# Nanobody mutants against a RelE/StbE family toxin

The target is a type II toxin-antitoxin system mRNA interferase toxin of the RelE/StbE family, from Candidatus Nomurabacteria.

Target sequence: MKIIPGKKFEKKVAKLPLVVQKALSSKLIIFVSNPFAVVLNNHQLHREKKQYRSINITADYRILYEQYDEDTVRLIDIDTHSNLY

Starting nanobody (numbered sequentially, like the target): QVQLQESGGGLVQAGGSLRLSCAASEHTDNYRALGWFRQAPGKEREFVAAILRIGDDTYYADSVKGRFTISRDNAKRTQYLQMSSLKPEDTAVYYCAAFVRDPDDPLGPYELYWGQGTQVTVSS

Here is the predicted structure of the unmutated complex.
């Protein structure tokens, strides 16, 4: 699986606390190998966001991603649960 | 090109120790994370351990915490998995991995690159 970080995603990550950036990297290596690993809580969003899926990075932080093609995902956004949903 | 090669697998008795090594090409120098995964017969490949480039932070699957230690030597482009207190359920093919973006494509995707695997067999 290939991962394409979007421009908005990258800009937001650069402003996050270093501890969150490290957690992102630890979860991404798991995600690429097993996207549905239990620790990720991977799930589809509802209604106008149903093209996106969410995975957990920390207790509060989530990323949104979309399936770009069969072997590639695009990382769309990162923020706290309350800010994304 | 990204190349990874494991070594150090073999047969060991339960309670024993083993050290796995993974040599990598220079194309992994700007890795985001390095890791080890394993796959037992009839099971999916599972995460074992990771080490981040930034901060050298380490992460472990719950099943190996306290028994396995991941480390690296960036000058030798080598990562290690020290395995201790081995159990029969640790029997698997072990794969080293590098999570990296192609240095010739700085706007391209991140990918997880794999070695060919090394067999670890723990007898009871």
């Amino acid at each position: 699986m290939k991962i394409i970080p979007g421009k908005k995603f990258e800009k937001k990550v650069a402003k996050l606390p270093l501890v969150v950036q490290k957690a992102l990297s630890s979860k991404l290596i798991i995600f690429v190998s097993n996207p549905f690993a239990v620790v990720l809580n991977n799930h589809q969003l509802h209604r106008e966001k149903k093209q996106y899926r969410s995975i957990n990075i920390t207790a509060d932080y989530r990323i949104l991603y979309e399936q770009y093609d069969e072997d590639t995902v695009r990382l769309i956004d990162i923020d706290t649960h309350s800010n994304l949903y | 090109q990204v190349q990874l090669q494991e070594s150090g697998g073999g047969l060991v008795q339960a309670g024993g120790s083993l050290r796995l090594s993974c040599a990598a090409s220079e194309h992994t120098d700007n890795y985001r994370a390095l890791g080890w995964f394993r796959q037992a017969p009839g099971k999916e490949r599972e995460f074992v351990a990771a080490i981040l480039r930034i901060g050298d932070d380490t992460y472990y699957a719950d099943s190996v915490k306290g028994r396995f230690t991941i480390s690296r030597d960036n000058a030798k482009r080598t990562q290690y998995l020290q395995m201790s207190s081995l159990k029969p359920e640790d029997t698997a093919v072990y794969y080293c991995a590098a999570f990296v973006r192609d240095p010739d494509d700085p706007l391209g995707p991140y990918e997880l690159y794999w070695g060919q695997g090394t067999q670890v067999t723990v007898s009871s």

All structures and outcomes here were computed by comparing predicted interfaces, and none was measured.

## 1. Leucine 52 to glutamate

The binder's Leu52, in CDR2, rested against the target's Lys22 and Ser25. With glutamate there, the mutant was predicted to bind far worse than the starting design, which remained the baseline. The model could not place it reliably. Despite the nearby lysine, a charge was probably too costly to bury here.

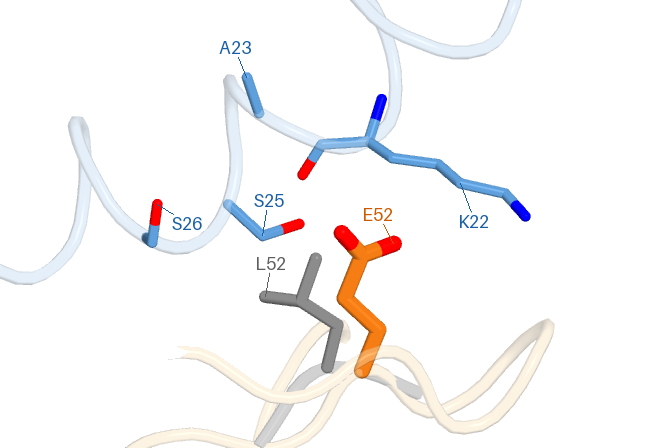
Leucine 52 to glutamate near target Lys22, Ala23, Ser25 and Ser26, with the old side chain gray, the new one orange and the target blue. These views use one predicted model apiece and draw its polar contacts as dashes; the text follows the consensus of the predictions, so the two can differ.

## 2. Arginine 32 to tyrosine

In CDR1, Arg32 lay along the target's Ser25 and hydrogen-bonded to it. This change was expected to hurt badly. No dependable binding arrangement emerged, perhaps because a rigid ring could not reproduce arginine's flexible, polar reach.

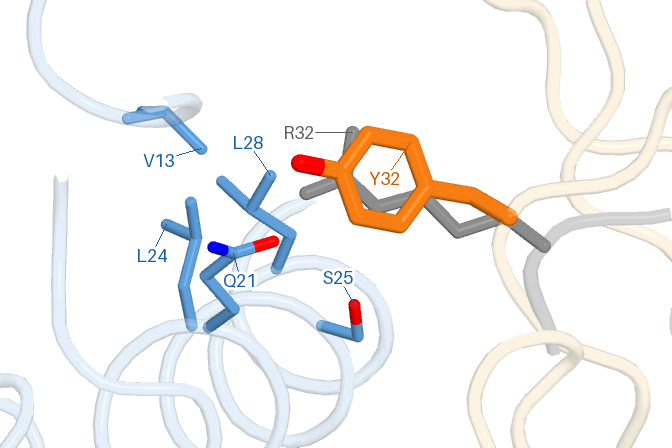
Arginine 32 to tyrosine, with target Val13, Gln21, Leu24, Ser25 and Leu28.

## 3. Proline 109 to threonine, glutamate 111 to serine

Both CDR3 residues leaned on the target's Lys2. The double mutant was more likely to bind, by the model, and became the baseline.

Thr109 kept the Lys2 contact, while Ser111 only grazed it. The binder's Leu107 reached target Ile4 and its framework Glu44 hydrogen-bonded to target Asn34, although its Ala33 lost contact with Ile29. The loop may have settled better along the target's first strand, but neither change was tested alone.

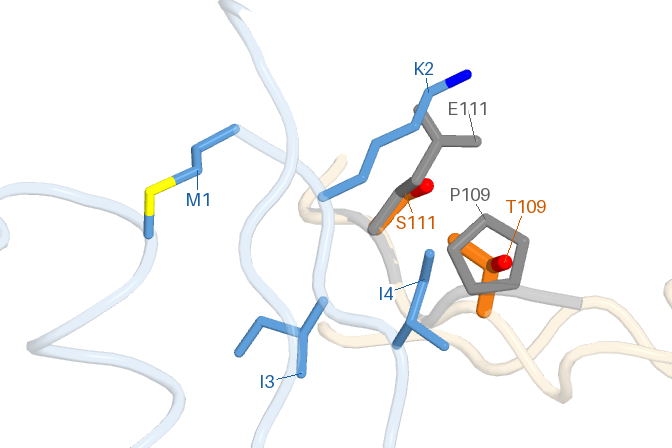
Proline 109 to threonine and glutamate 111 to serine, beside target Met1 through Ile4.

## 4. Isoleucine 54 to glutamate

Ile54 of CDR2 only brushed the target's Lys22. The model expected glutamate to hurt, so it was dropped. Glu54 skimmed target Leu18 and Lys22 without forming a salt bridge. Elsewhere, the binder's Arg101 paired with target Glu10, while Arg32 fitted less closely against Ser25. A nearby opposite charge apparently did not make up for losing isoleucine.

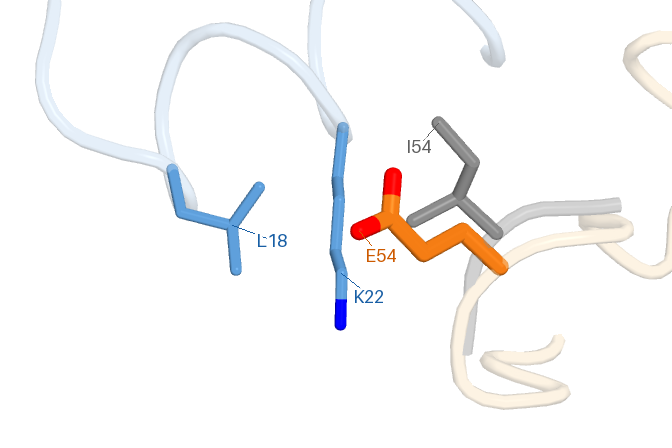
Isoleucine 54 to glutamate, near target Leu18 and Lys22.

## 5. Isoleucine 54 to aspartate, aspartate 57 to tryptophan

In CDR2, Ile54 was at the edge of the target's Lys22, and Asp57 lay against that lysine in a salt bridge. Together the changes were predicted to weaken binding.

Asp54 made no lasting contact. Trp57 covered target Val19, Lys22 and Ala23 and hydrogen-bonded to Ser26. The binder's Tyr59 reached Lys27 and Ile30, and Arg101 paired with Glu10, but Glu44 lost its bond to Asn34. The added surface may not have repaid the missing Lys22 salt bridge, though Asp54 could also have been responsible.

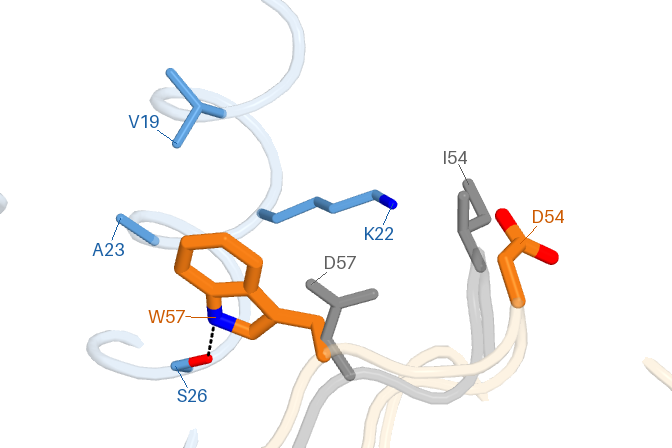
Aspartate 57 to tryptophan and isoleucine 54 to aspartate, with target Val19, Lys22, Ala23 and Ser26.

## 6. Leucine 34 to lysine, glycine 55 to tyrosine

Leu34 in CDR1 had marginal contact with target Ile29, as did Gly55 in CDR2 with Lys22. This mutant was far less likely to bind, by the model.

Lys34 stayed marginal and Tyr55 settled against target Leu18 and Lys22, so the contacts did not explain the drop. Position 34 usually points into a nanobody's core, where lysine fits poorly, and the loop may also have needed glycine's flexibility.

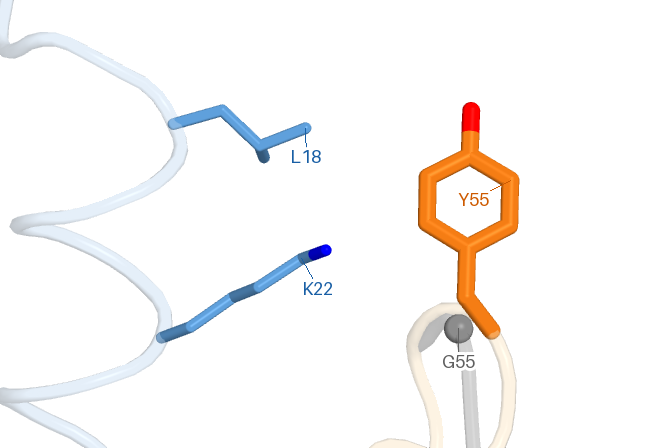
Glycine 55 to tyrosine, beside target Leu18 and Lys22.

## 7. Glycine 35 to leucine, tyrosine 110 to lysine

Gly35 in CDR1 scarcely met the target's Ile29. Tyr110 in CDR3 rested on target Pro5 and formed a backbone-to-backbone hydrogen bond with Ile3. Predicted binding was much worse with the pair, and the model found no trustworthy complex. Leucine may have crowded a tight spot, or lysine may have been a poor substitute for a ring against proline.

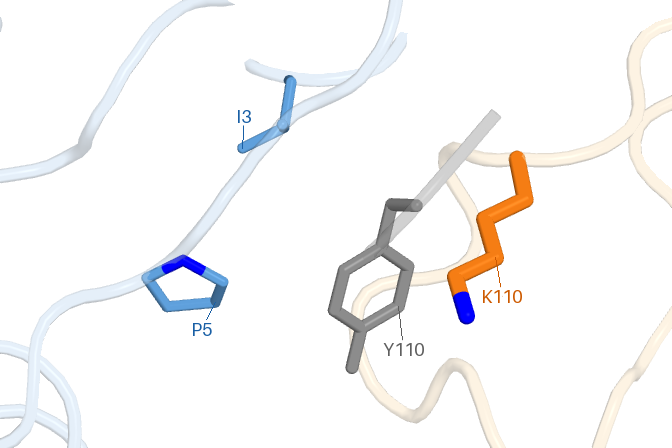
Tyrosine 110 to lysine, with target Ile3 and Pro5.

## 8. Threonine 109 to leucine

Thr109 of the baseline sat against the target's Lys2. Leucine was expected to hurt a great deal.

Leu109 touched both Lys2 and Ile4, Tyr110 gained contact with target Ile3, and Arg101 paired with Glu10. However, the binder's Arg32 lost its hydrogen bond and close contact with Ser25. A bulkier residue on the strand plausibly shifted the binder away from its hold on the helix.

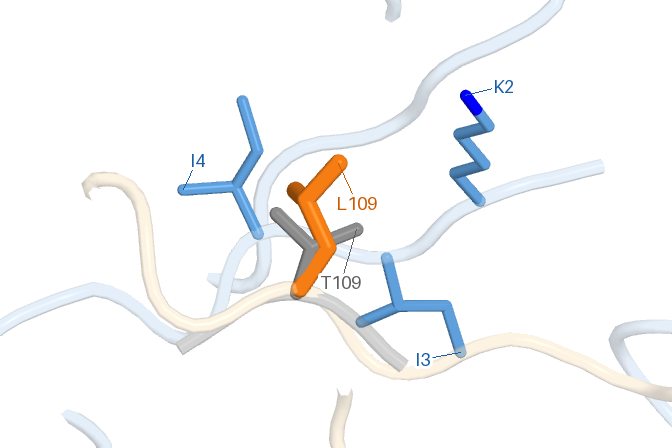
Threonine 109 to leucine, along target Lys2, Ile3 and Ile4.

## 9. Leucine 52 to valine

Leu52 contacted Lys22 and Ser25 on the target's helix. The valine mutant was predicted to bind better and took over as the baseline, carrying Thr109 and Ser111 with it.

Val52 kept both contacts and added Ser26. The binder's Ala33 regained Ile29, and Ile54 now pressed against Lys22. The shorter side chain probably let the helix sit closer while keeping the spot nonpolar, as glutamate had not.

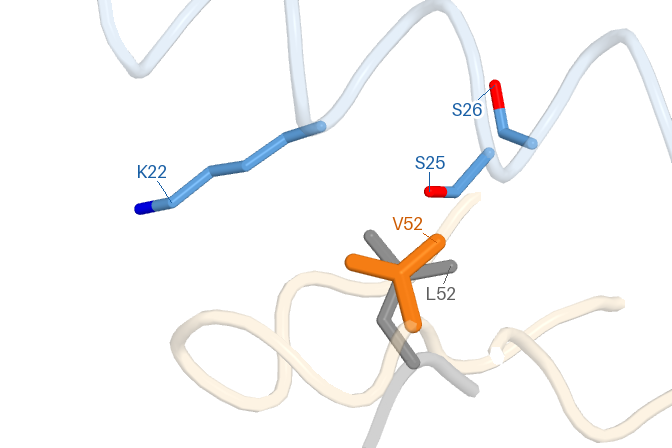
Leucine 52 to valine, against target Lys22, Ser25 and Ser26.

## 10. Leucine 34 to serine

The binder's Leu34 made only glancing contact with target Ile29. Serine left the design less likely to bind, by the model. Ser34 was just as peripheral, but neighboring Ala33 came away from Ile29. That suggested leucine helped indirectly, by supporting CDR1 from inside the fold.

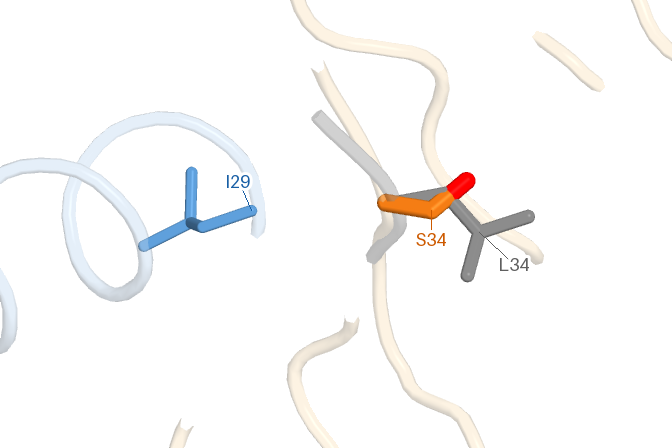
Leucine 34 to serine, near target Ile29.

## 11. Phenylalanine 99 to tyrosine

Phe99 in CDR3 occupied a hydrophobic patch formed by the target's Ile3, Leu28, Ile29 and Val32. The model predicted far worse binding with tyrosine. Tyr99 touched the same four residues, so the contacts alone gave no explanation. Its hydroxyl likely added unwelcome length and polarity in a snug, greasy site.

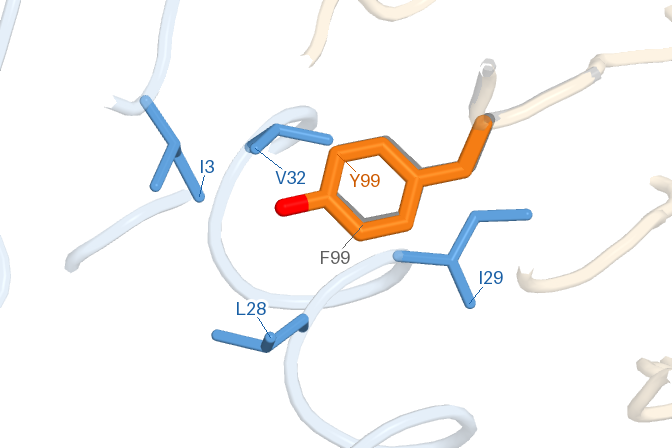
Phenylalanine 99 to tyrosine, among target Ile3, Leu28, Ile29 and Val32.

## 12. Phenylalanine 99 to leucine, tyrosine 110 to glycine

Phe99 filled that same patch, while Tyr110 lay on target Pro5 and bonded to the Ile3 backbone. The combination was expected to hurt severely.

Leu99 reached only Leu28 and Ile29, and Gly110 had no stable contact. The binder's Leu107 left Ile4, and Thr109 moved from Lys2 to Leu28. CDR3 seemed to have lost its grip on the strand, although this mutant alone could not show which change was responsible.

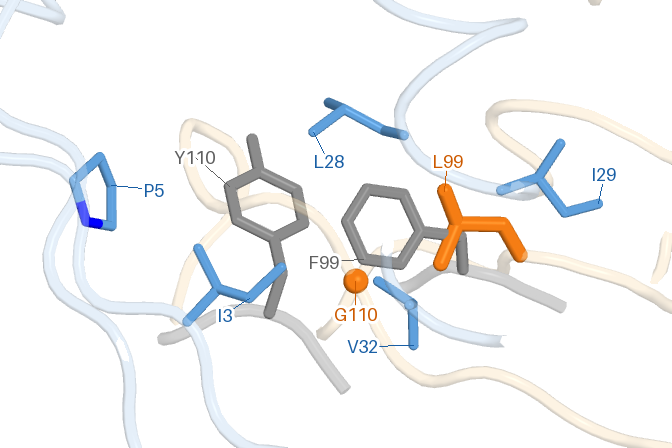
Phenylalanine 99 to leucine and tyrosine 110 to glycine, with target Ile3, Pro5, Leu28, Ile29 and Val32.

## 13. Leucine 34 to tyrosine

Leu34 was still on the fringe of the target's Ile29. With tyrosine, the nanobody was predicted to bind worse. Tyr34 added no contact, and Ala33 again lost Ile29. Since a smaller and a larger residue had the same effect, leucine probably had the right shape to hold Ala33 in place.

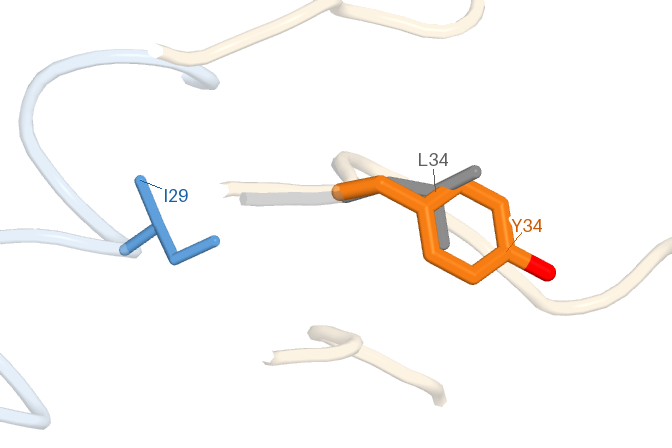
Leucine 34 to tyrosine, near target Ile29.

## 14. Arginine 32 to leucine

Arg32 supplied a hydrogen bond and close contact to the target's Ser25. This mutant was less likely to bind than the baseline, by the model.

Leu32 hardly reached Ser25, and new contacts from Arg101 to target Glu10 and Tyr110 to Ile3 did not compensate. Taken with the tyrosine result, this pointed to a need for a long, flexible hydrogen-bond donor.

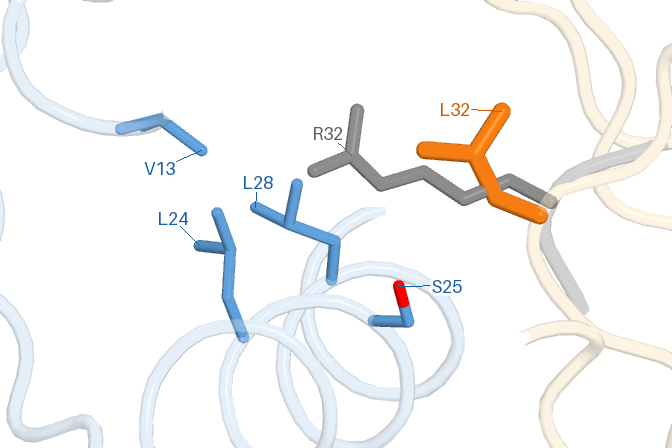
Arginine 32 to leucine, with target Val13, Leu24, Ser25 and Leu28.

## 15. Phenylalanine 99 to tryptophan

Phe99 touched target Ile3, Leu28, Ile29 and Val32. Tryptophan was expected to do considerable harm. Trp99 retained Ile3 and Leu28 but lost the other two. Like tyrosine, it was probably too large for the space between strand and helix.

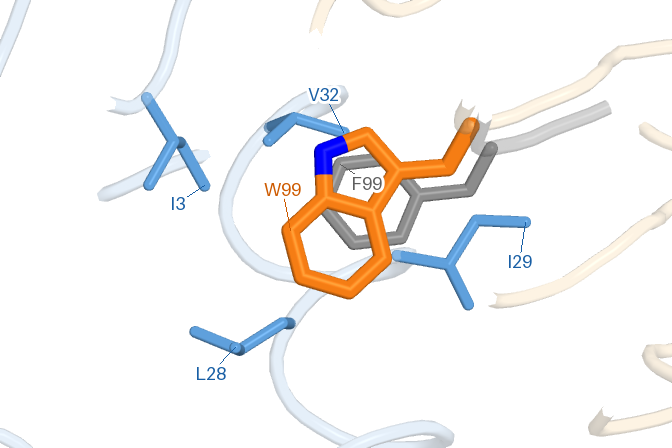
Phenylalanine 99 to tryptophan, among target Ile3, Leu28, Ile29 and Val32.

## 16. Aspartate 57 to asparagine, arginine 101 to serine

Asp57 formed a salt bridge with target Lys22, whereas Arg101 in CDR3 only faintly contacted Glu10 in this baseline. The double mutant was predicted to bind worse.

Asn57 stayed against Lys22 with a neutral hydrogen bond, and Ser101 had no persistent partner. The binder's Arg32 picked up Leu28 and a salt bridge to Glu10. Losing the charge pair at Lys22 was a plausible cause, but the two changes were not separated.

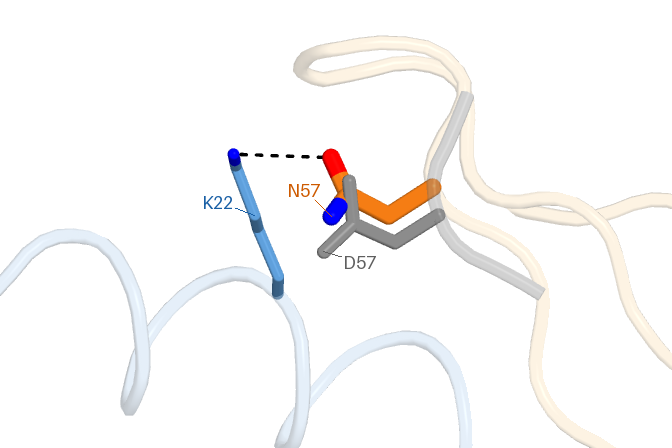
Aspartate 57 to asparagine, facing target Lys22.

## 17. Glycine 35 to arginine, isoleucine 54 to leucine

Gly35 was just within reach of target Ile29, and Ile54 rested against Lys22. By the model, this pair made binding far less likely, and its placement on the target was uncertain. Both mutants that enlarged position 35 had now behaved this way, suggesting little room there, though each carried a second change.

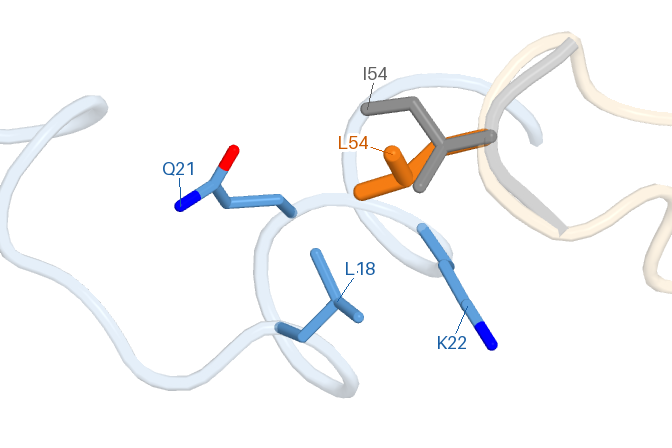
Isoleucine 54 to leucine, with the mutant overlaid on the baseline's pose near target Leu18, Gln21 and Lys22.

## 18. Isoleucine 54 to phenylalanine

Ile54 had lain against the target's Lys22 since valine arrived at position 52. The change was expected to hurt. Phe54 merely grazed the lysine, so a compact, branched side chain seemed to suit this edge better than a broad ring.

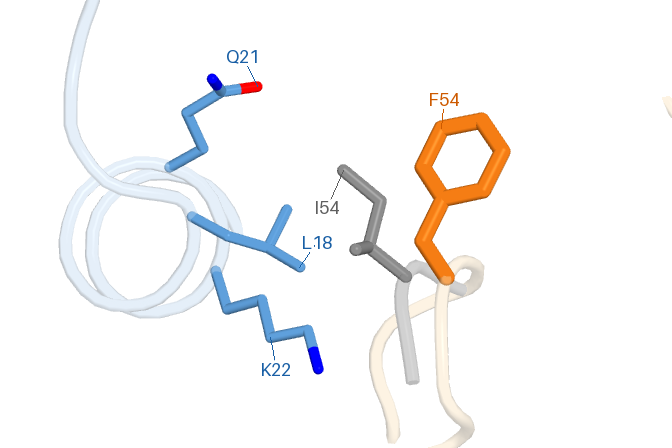
Isoleucine 54 to phenylalanine, near target Leu18, Gln21 and Lys22.

## 19. Phenylalanine 99 to leucine

Phe99 spanned target Ile3, Leu28, Ile29 and Val32. On its own, leucine was predicted to bind better, and it was kept.

Leu99 gave up Ile3 but held the three helix residues, and the binder's Arg32 gained Leu28. A smaller nonpolar residue probably eased the fit. This also implicated glycine 110, alone or in combination, in mutant 12's poor prediction.

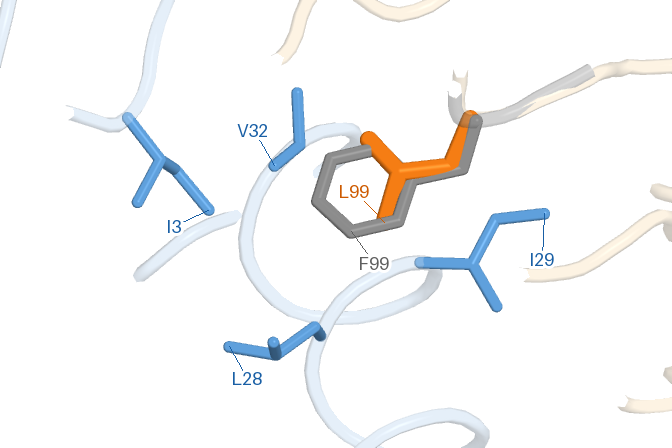
Phenylalanine 99 to leucine, among target Ile3, Leu28, Ile29 and Val32.

## What the predictions favor

The best design carried leucine 52 to valine, phenylalanine 99 to leucine, proline 109 to threonine and glutamate 111 to serine. It had a confidently modelled interface and was predicted to bind far better than the start.

Final sequence: QVQLQESGGGLVQAGGSLRLSCAASEHTDNYRALGWFRQAPGKEREFVAAIVRIGDDTYYADSVKGRFTISRDNAKRTQYLQMSSLKPEDTAVYYCAALVRDPDDPLGTYSLYWGQGTQVTVSS

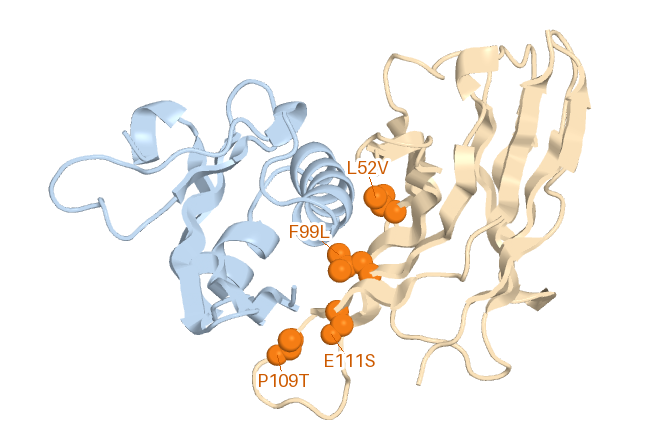
The final complex, with the target pale blue, the binder pale orange and the changed side chains as orange spheres.

The predictions favored modestly sized nonpolar side chains against the target's helix from Lys22 to Ser33. Val52 served Lys22, Ser25 and Ser26, while Leu99 served Leu28, Ile29 and Val32. The binder's Ala33, Phe37, Phe47, Tyr59, Leu112 and Trp114 covered more of this helix but were never varied.

Target Ser25 favored the long donor Arg32, and Lys22 appeared to prefer acidic Asp57 with Ile54 alongside. On the target's first strand, the favored arrangement put Thr109 at Lys2, Leu107 at Ile4 and Tyr110 at Pro5, with a backbone bond to Ile3.

The predictions argued against charge at 52 or 54, enlarged rings at 99, leucine at 109 and replacing Arg32 or Leu34. Paired changes also cautioned against filling position 35 or removing Tyr110. Extra contacts often accompanied worse predictions, so a close fit that preserved the existing anchors appeared to matter more than added bulk.